How can a small protein hold on to a surface where greasy side chains lie among charged and polar ones? The site on this target, a thioesterase from Hyphomicrobiales, is made largely of strands and loops. A binder has to cover its nonpolar patches while replacing the hydrogen bonds that buried polar groups would otherwise make with water. Nothing here is measured: structures and outcomes alike are computed predictions.

Target sequence: MDATRKFATMVTDDLIDGYGHMNMVHYLAAFSKAADLRLDASIRLSPDGSMTSGLVTAEARVAYKKEAMRGDNLLLTTWIADLDEKRVHVAQTMVRGDGTLLSTAEQLFLNFNLLSRRVEPFLPDVLAELGRGVEADSGKFDPGIVSRRMGISRIV

Starting binder, 83 residues: SEEKLDELMEKLMEKMDEFTKELKENYPDQMDKIPEVEVEAREDGSGGPEIEVEIKTDNEEFDEFVKETKEEFEDIIEENKNQ

In silico complex, binder last:
Amino acid sequence: MDATRKFATMVTDDLIDGYGHMNMVHYLAAFSKAADLRLDASIRLSPDGSMTSGLVTAEARVAYKKEAMRGDNLLLTTWIADLDEKRVHVAQTMVRGDGTLLSTAEQLFLNFNLLSRRVEPFLPDVLAELGRGVEADSGKFDPGIVSRRMGISRIV
Amino acid sequence: SEEKLDELMEKLMEKMDEFTKELKENYPDQMDKIPEVEVEAREDGSGGPEIEVEIKTDNEEFDEFVKETKEEFEDIIEENKNQ
Repeated sequence: MDATRKFATMVTDDLIDGYGHMNMVHYLAAFSKAADLRLDASIRLSPDGSMTSGLVTAEARVAYKKEAMRGDNLLLTTWIADLDEKRVHVAQTMVRGDGTLLSTAEQLFLNFNLLSRRVEPFLPDVLAELGRGVEADSGKFDPGIVSRRMGISRIV
Repeated sequence: SEEKLDELMEKLMEKMDEFTKELKENYPDQMDKIPEVEVEAREDGSGGPEIEVEIKTDNEEFDEFVKETKEEFEDIIEENKNQ
């Protein structure tokens, strides 16, 4: 199954609060769309096309490093950082077209069965596909994106 | 391959920058109504790049510009497939 690792978008006026700066909530919205595109293998559909399982966000952390301005072009990349039987953890970057790192994010998702309304293990084929994603993305992202916790910490 | 996908995305990002520049030069009084551009990039089952480009506008003044720009994006994508 093909999975979208890269997603590019432009900062349009509806994302701007005031004089050309993208509002912090829209960074997370862009990261969430990028994660959805990367993890679409986790979505299950019934034969009639209705969704029967998907991912729900348990936690998200966004680090805001530089402002995005009206008309900036953004490149988002999503890597699968870790996985267990019912959870998937992603690392993400947001880069402006000139190469400037604007933001990083991490998100933790739970596999959710929409029929039972419970967090449940991934089906074996989905777990295997996500596991291949972990292997493919190993070493491809800054581990600092997912190794920090929010708060004041000592620098090593 | 991942390297081919990265190269193609770099070319598409350059095109997006040209698109934004052309909008600023040709429609300086309408920057609050510029078209939205989204690009999704993935590897297909053979390891080749697969790209989807979407350009949306509610402003009919941009319809021809958007059409021409979409064709340029598609040309870049097609040229990369042949290499």

Target residues are always labelled as such, and all others belong to the binder. At the start, V37, V39 and A41 in the binder's first strand pair backbone to backbone with target M10, A8, K6 and R5. The first helix lays M13, M16, D17 and T20 around target N73, while E2 and D6 form salt bridges with target K140 and K6 respectively. Each round mutates the incumbent, the best design so far, and is judged against it.

Problem: In round 1, does predicted binding go down after D32→S/V39→R?

Solution: Yes, it goes down sharply. Loop residue D32 touches target D13 despite their like charges, and V39 rests against target A8 within the strand pairing. The variant has no reliable placement on the target. Serine should ease the repulsion, so suspicion falls on the long, charged arginine, though neither mutation is tested alone.

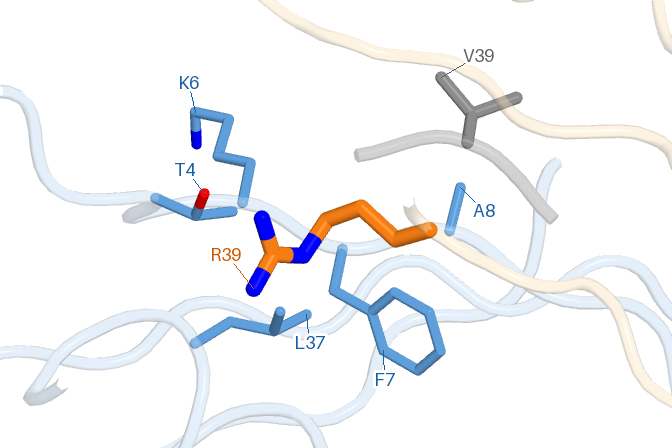
V39→R laid onto the incumbent's pose near target K6, F7 and A8, with the old side chain gray, the new one orange and target residues blue. Throughout, dashed lines are the polar contacts of just the one model drawn; the text follows the consensus of the predictions, so the two can differ.

Problem: Does V37→S/E43→H, in round 2, leave predicted affinity intact?

Solution: No, predicted affinity drops steeply. In the first strand, V37 meets target M10 through both backbone bonding and packing, whereas E43 only grazes target D2 and A3. The new contacts are uncertain. Serine offers less nonpolar surface and favors strands less than valine, which may explain the loss.

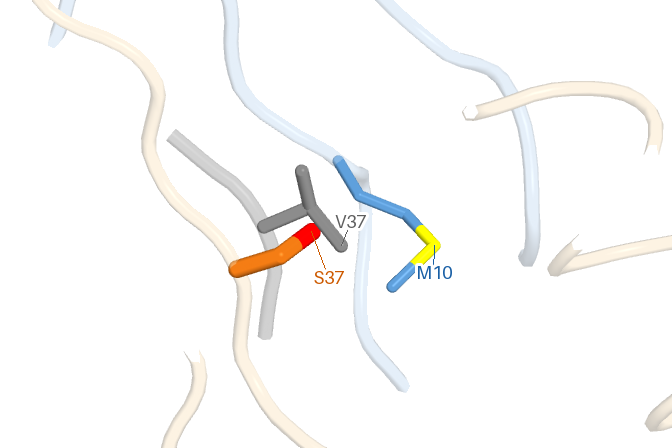
V37→S beside target M10.

Problem: Should round 3's D17→S/T20→E/E40→H/R42→L be carried forward?

Solution: No; it seems to undermine modelled binding. In the incumbent's helix, D17 and T20 hydrogen-bond to target N73. In its strand, E40 lies against target F7 and L37, and R42 reaches target D2 and T4. Disturbing both regions may cost polar contacts, but with no dependable pose the blame cannot be divided.

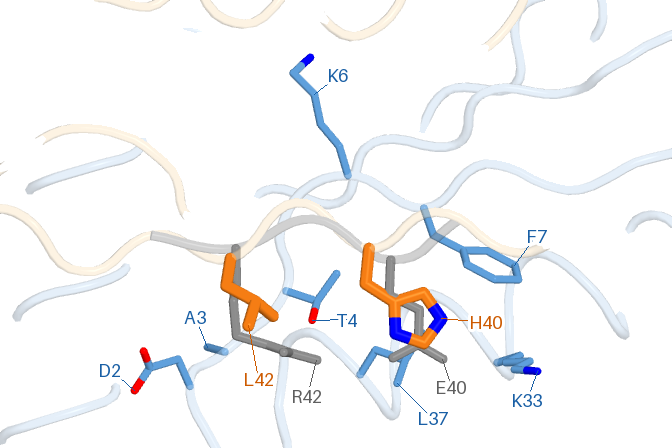
E40→H/R42→L near target D2, T4, F7 and L37.

Problem: Assume M9→A/T20→S/V53→I/F73→L is introduced in round 4. Is binding predicted to drop?

Solution: Yes, it is predicted to drop. In the first helix, M9 leans on target K6, and T20 meets target G71 and N73. V53 in the second strand and F73 in the second helix make no lasting target contact, so their mutations might act through the binder's own fold. The modelled complex is too uncertain to tell.

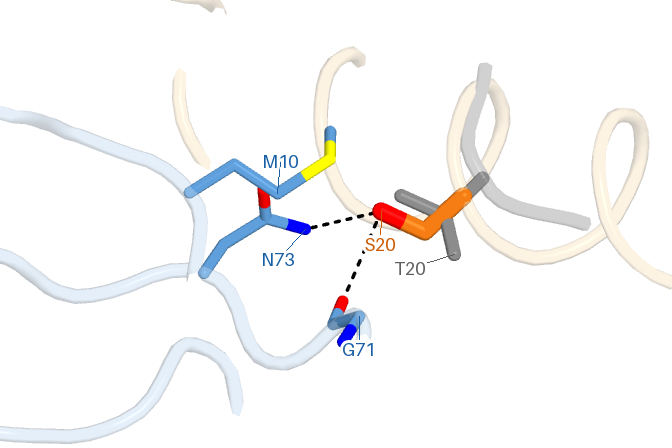
T20→S with target M10, G71 and N73.

Problem: How is the outcome of round 5, M13→N/M16→V, best characterised?

Solution: Severely impaired binding is predicted. Helix residue M13 covers target N73 and L75, and M16 spans target A8, T9 and N73. No clear docking emerges for the variant. Both replacements are shorter and less comfortable in a helix than methionine, so they probably leave this patch poorly filled.

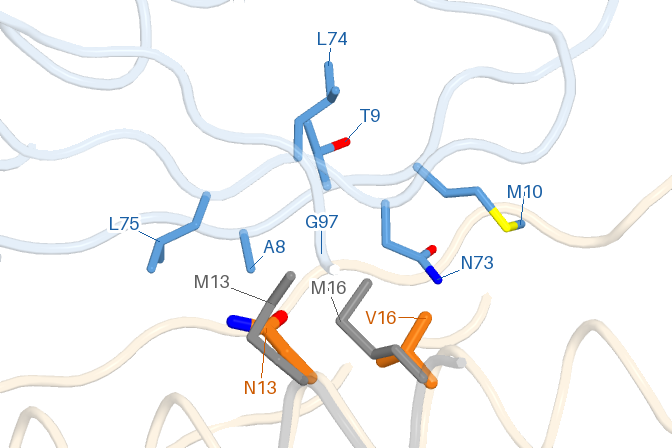
M13→N/M16→V laid onto the incumbent's pose near target A8, T9, N73 and L75.

Problem: After E2→R/E36→D in round 6, does computed binding go down?

Solution: Yes, it goes down. E2, at the start of the first helix, forms a salt bridge with target K140, and strand residue E36 touches target T12. Arginine would turn attraction to that lysine into repulsion, and aspartate has less reach than glutamate. Either could matter, but the variant's position is unresolved.

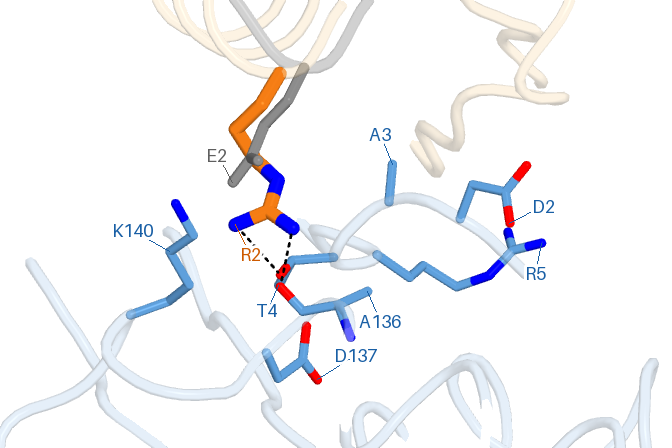
E2→R near target R5, D137 and K140.

Problem: Does round 7's T20→S/D63→N leave predicted affinity where it is?

Solution: No, predicted affinity rises greatly, and this variant becomes the incumbent. T20 presses against target G71, whereas S20 hydrogen-bonds to that glycine's backbone and keeps the bond to target N73. Position 63, in the second helix, has no stable target contact before or after.

Elsewhere, L23 gains contact with target M10, I34 with target T12, and V37 a backbone hydrogen bond with target T9. D32 loses both its hydrogen bond and its charge conflict with target D13, and V39 stops packing against target A8. The smaller serine plausibly lets the helix settle better. However, D63→N comes with it, and T20→S also appears in the unsuccessful round 4, so it guarantees nothing by itself.

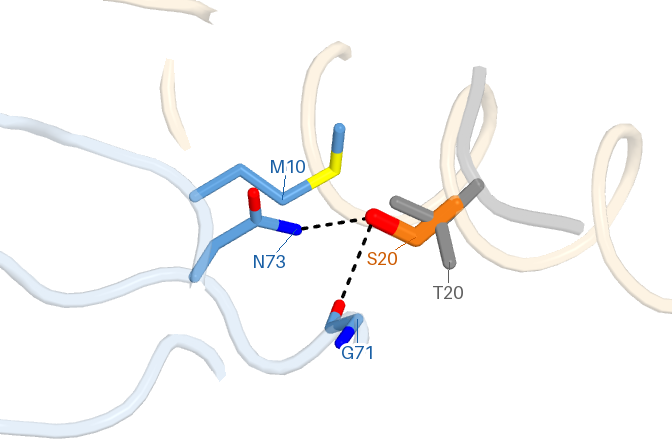
T20→S beside target M10, G71 and N73.

Problem: Should M9→Y/D44→Y, from round 8, go into the design?

Solution: No; it is predicted to undermine binding badly. Helix residue M9 lies along target K6, while loop residue D44 merely brushes target D2. A rigid aromatic ring may be hard to fit where flexible methionine sits, although there is no trustworthy pose to confirm crowding.

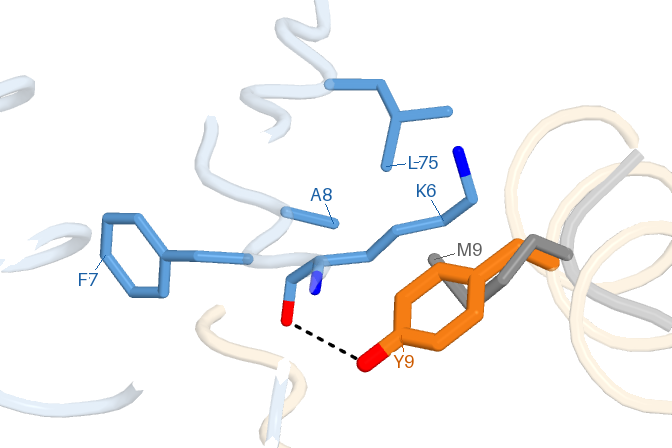
M9→Y near target K6, A8 and L75.

Problem: Suppose round 9 introduces R42→F/E43→Q. Is binding predicted to drop?

Solution: Yes, and by a wide margin. In the first strand, R42 lies against target D2, but F42 turns to target R5. Q43 keeps a faint touch on target A3 and loses that on target D2, and L23 leaves target M10. Removing a positive charge beside the target's aspartate is one plausible cost.

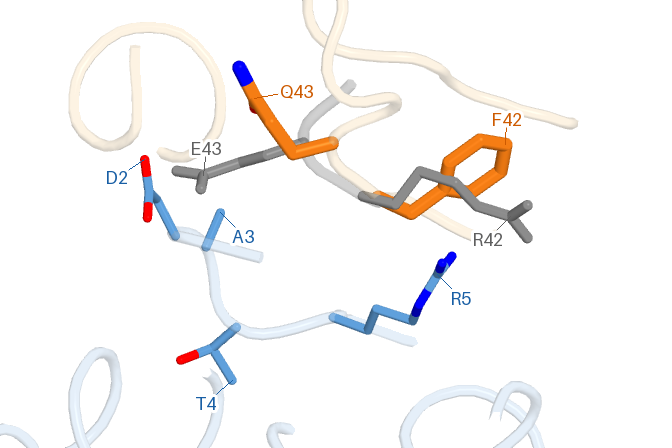
R42→F/E43→Q with target D2, A3, T4 and R5.

Problem: What is the binding outcome of M13→I/E40→H in round 10?

Solution: Greatly impaired binding is predicted. I13 contacts target G97 in place of target N73 and L75. S20 also loses its hydrogen bond to target N73, and L23 its contact with target M10. H40 keeps target L37 and adds target F7, apparently without compensating. The pattern suggests that branched isoleucine unseats the helix, though histidine may contribute.

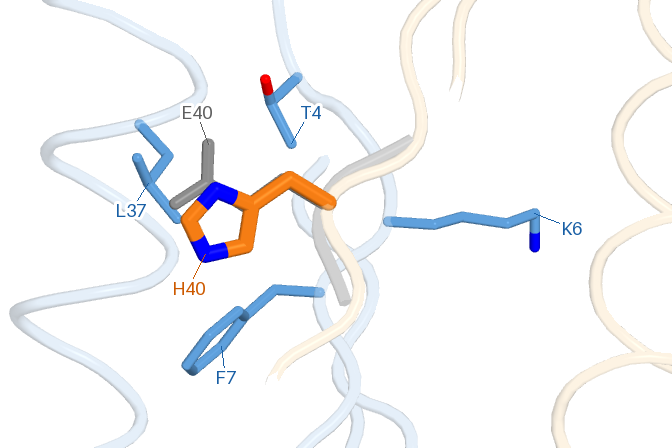
E40→H near target T4, K6, F7 and L37.

Problem: In round 11, is modelled binding lower after F19→Y/E38→L?

Solution: Yes, far lower. Helix residue F19 touches target M10, while strand residue E38 lies over target F7 and forms a salt bridge with target K33. The variant cannot be placed with confidence. Leucine cannot keep that bridge, and tyrosine may push a hydroxyl into a nonpolar contact.

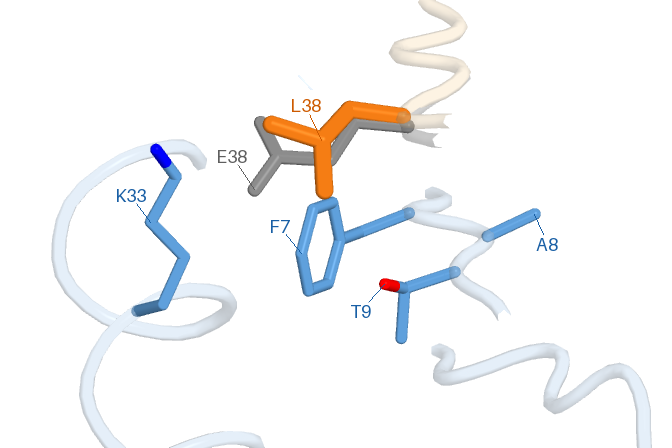
E38→L near target F7 and K33.

Problem: Does predicted affinity stay intact with E38→F/V39→K/E40→D/R42→P in round 12?

Solution: No, predicted affinity falls heavily. These strand residues supply the bridge to target K33, backbone pairing with target A8, and contacts with target L37 and D2, in that order. No convincing complex results. Changed charges and a backbone-restricting proline probably spoil the strand's fit, but no single mutation is isolated.

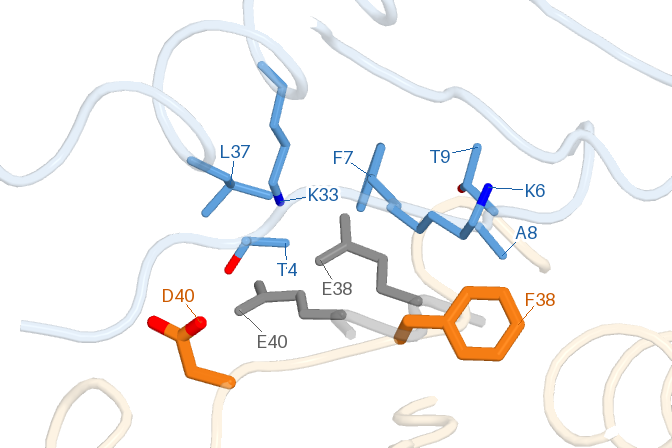
E38→F/E40→D laid onto the incumbent's pose near target F7, K33 and L37.

Problem: Should round 13's F19→M/I34→L be carried forward?

Solution: Yes; it seems to boost predicted binding, and both mutations join the incumbent. M19 in the helix retains phenylalanine's contact with target M10. L34 in the loop also stays on target M10, exchanging target T12 for target R70, while L23 loses its contact with target M10. These differently shaped nonpolar side chains may fit the target's methionine more snugly, with the credit belonging to the pair.

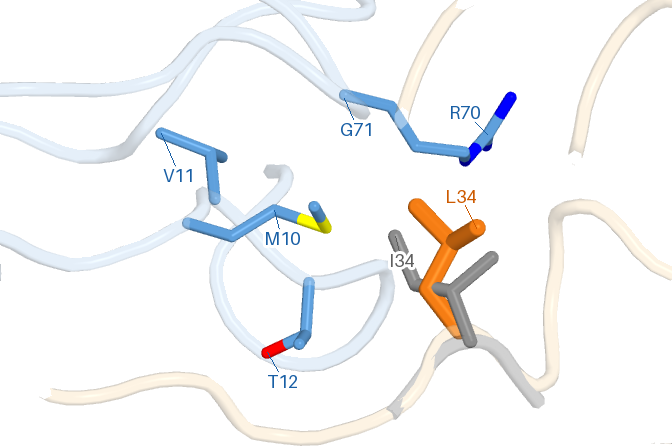
I34→L with target M10, T12 and R70.

Problem: Assume E2→D/E40→P is made in round 14. Is binding expected to drop?

Solution: Yes, a large drop is expected. In this incumbent, E2 forms salt bridges with target R5 and K140, and E40 rests on target T4 and L37. The variant's contacts cannot be read reliably. Aspartate may fall short of the basic partners, and proline, between the paired V39 and A41, probably distorts the strand.

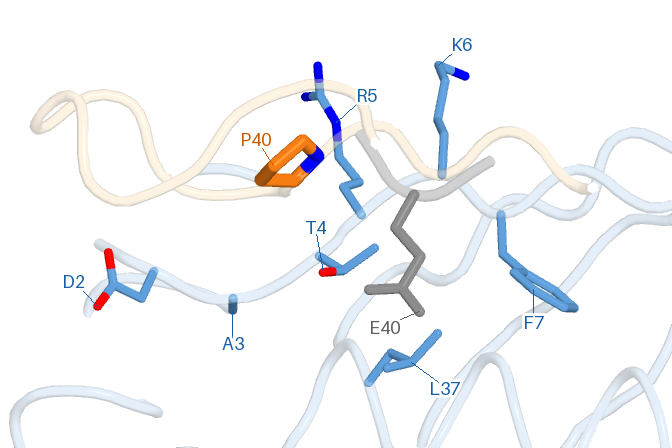
E40→P laid onto the incumbent's pose near target T4, F7 and L37.

Problem: How does binding fare with E2→Q/D17→S/L34→V/P35→Y in round 15?

Solution: Much weaker binding is predicted. The mutations remove E2's charge near target R5 and K140, shorten D17, which bonds to target N73, and shrink L34 beside target M10 and R70. P35 only skims target M10 and T12 but may shape the loop. Several losses could add up, and no settled pose distinguishes them.

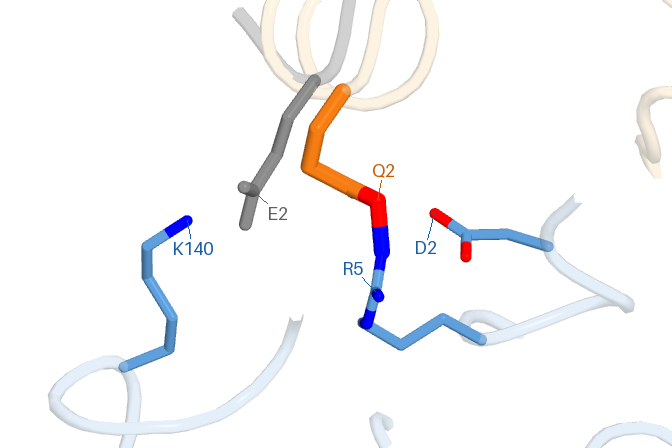
E2→Q near target D2, R5 and K140.

Problem: After M9→A/E36→K/I51→A/K56→E in round 16, does predicted binding go down?

Solution: No, it goes up instead, making this the incumbent. Where M9 packs against target K6, A9 only brushes target K6 and L75. Meanwhile L5 gains contact with target K6, and M13 with target L74. Position 36 still scarcely meets target T12, and positions 51 and 56 in the second strand remain without steady target contacts.

Alanine may make room for its helix neighbors. Yet M9→A is also part of round 4's loss, so any benefit may depend on context, and the contacts do not establish which mutation helps.

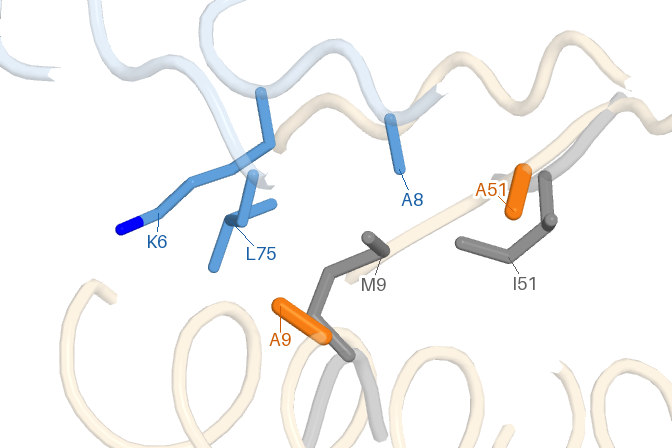
M9→A/I51→A with target K6, A8 and L75.

Problem: Does E2→Y/A41→E, in round 17, leave computed affinity intact?

Solution: No, computed affinity drops a long way. E2 forms a salt bridge with target K140, and A41 pairs with the backbone of target R5 and K6. Tyrosine forfeits the charge, and glutamate may crowd the paired strands. Both explanations are inferences, since the variant finds no well-defined position.

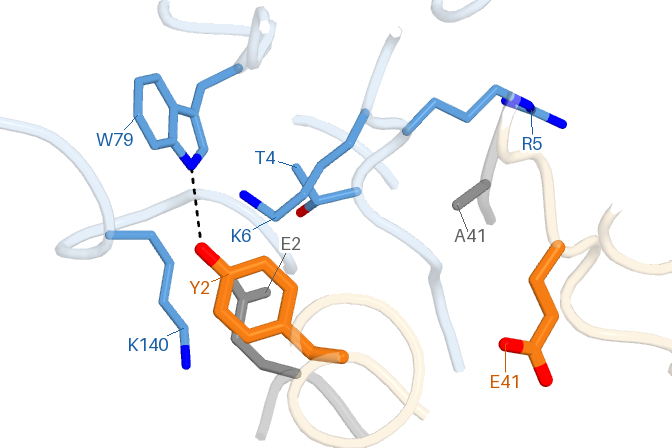
E2→Y/A41→E near target R5, K6, W79 and K140.

The best design overall comes from round 16 and carries M9→A/F19→M/T20→S/I34→L/E36→K/I51→A/K56→E/D63→N. It is predicted to bind far better than the start, with a confidently modelled interface.

Final sequence: SEEKLDELAEKLMEKMDEMSKELKENYPDQMDKLPKVEVEAREDGSGGPEAEVEIETDNEEFNEFVKETKEEFEDIIEENKNQ

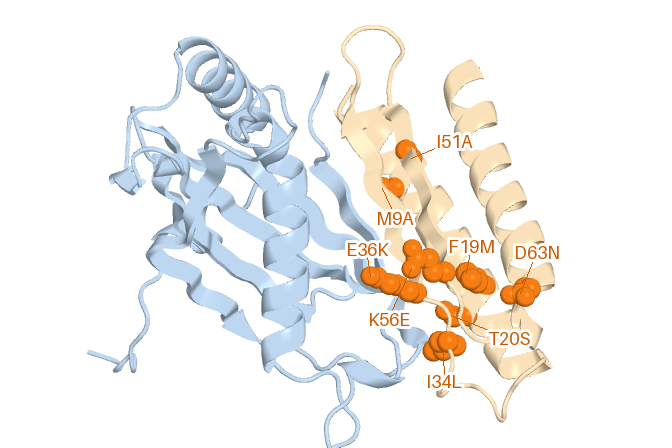
The whole final complex, with the target pale blue, the binder pale orange and side chains that differ from the start as orange spheres.

What does this target want from a binder? The predictions favor a strand that pairs through V37, V39 and A41 with the target's backbone from R5 to M10, using small or branched nonpolar side chains. Between and beside them, E38 serves target F7 and K33, E40 reaches target T4 and L37, and R42 meets target D2.

On the helix, they favor long, flexible methionines at 13 and 16, with D17 and a small S20 hydrogen-bonding around target N73 and G71. Nonpolar M19 joins L34 and V37 around target M10. Acidic E2 and D6 answer target K140 and K6, and position 9 can be small when L5 covers target K6.

The changes to avoid, all inferred from combined mutations, are proline in the paired strand, polar or charged replacements at 37, 39 and 41, shorter side chains at 13 and 16, an aromatic ring at 9, and loss of the complementary charges at 2, 38 and 42.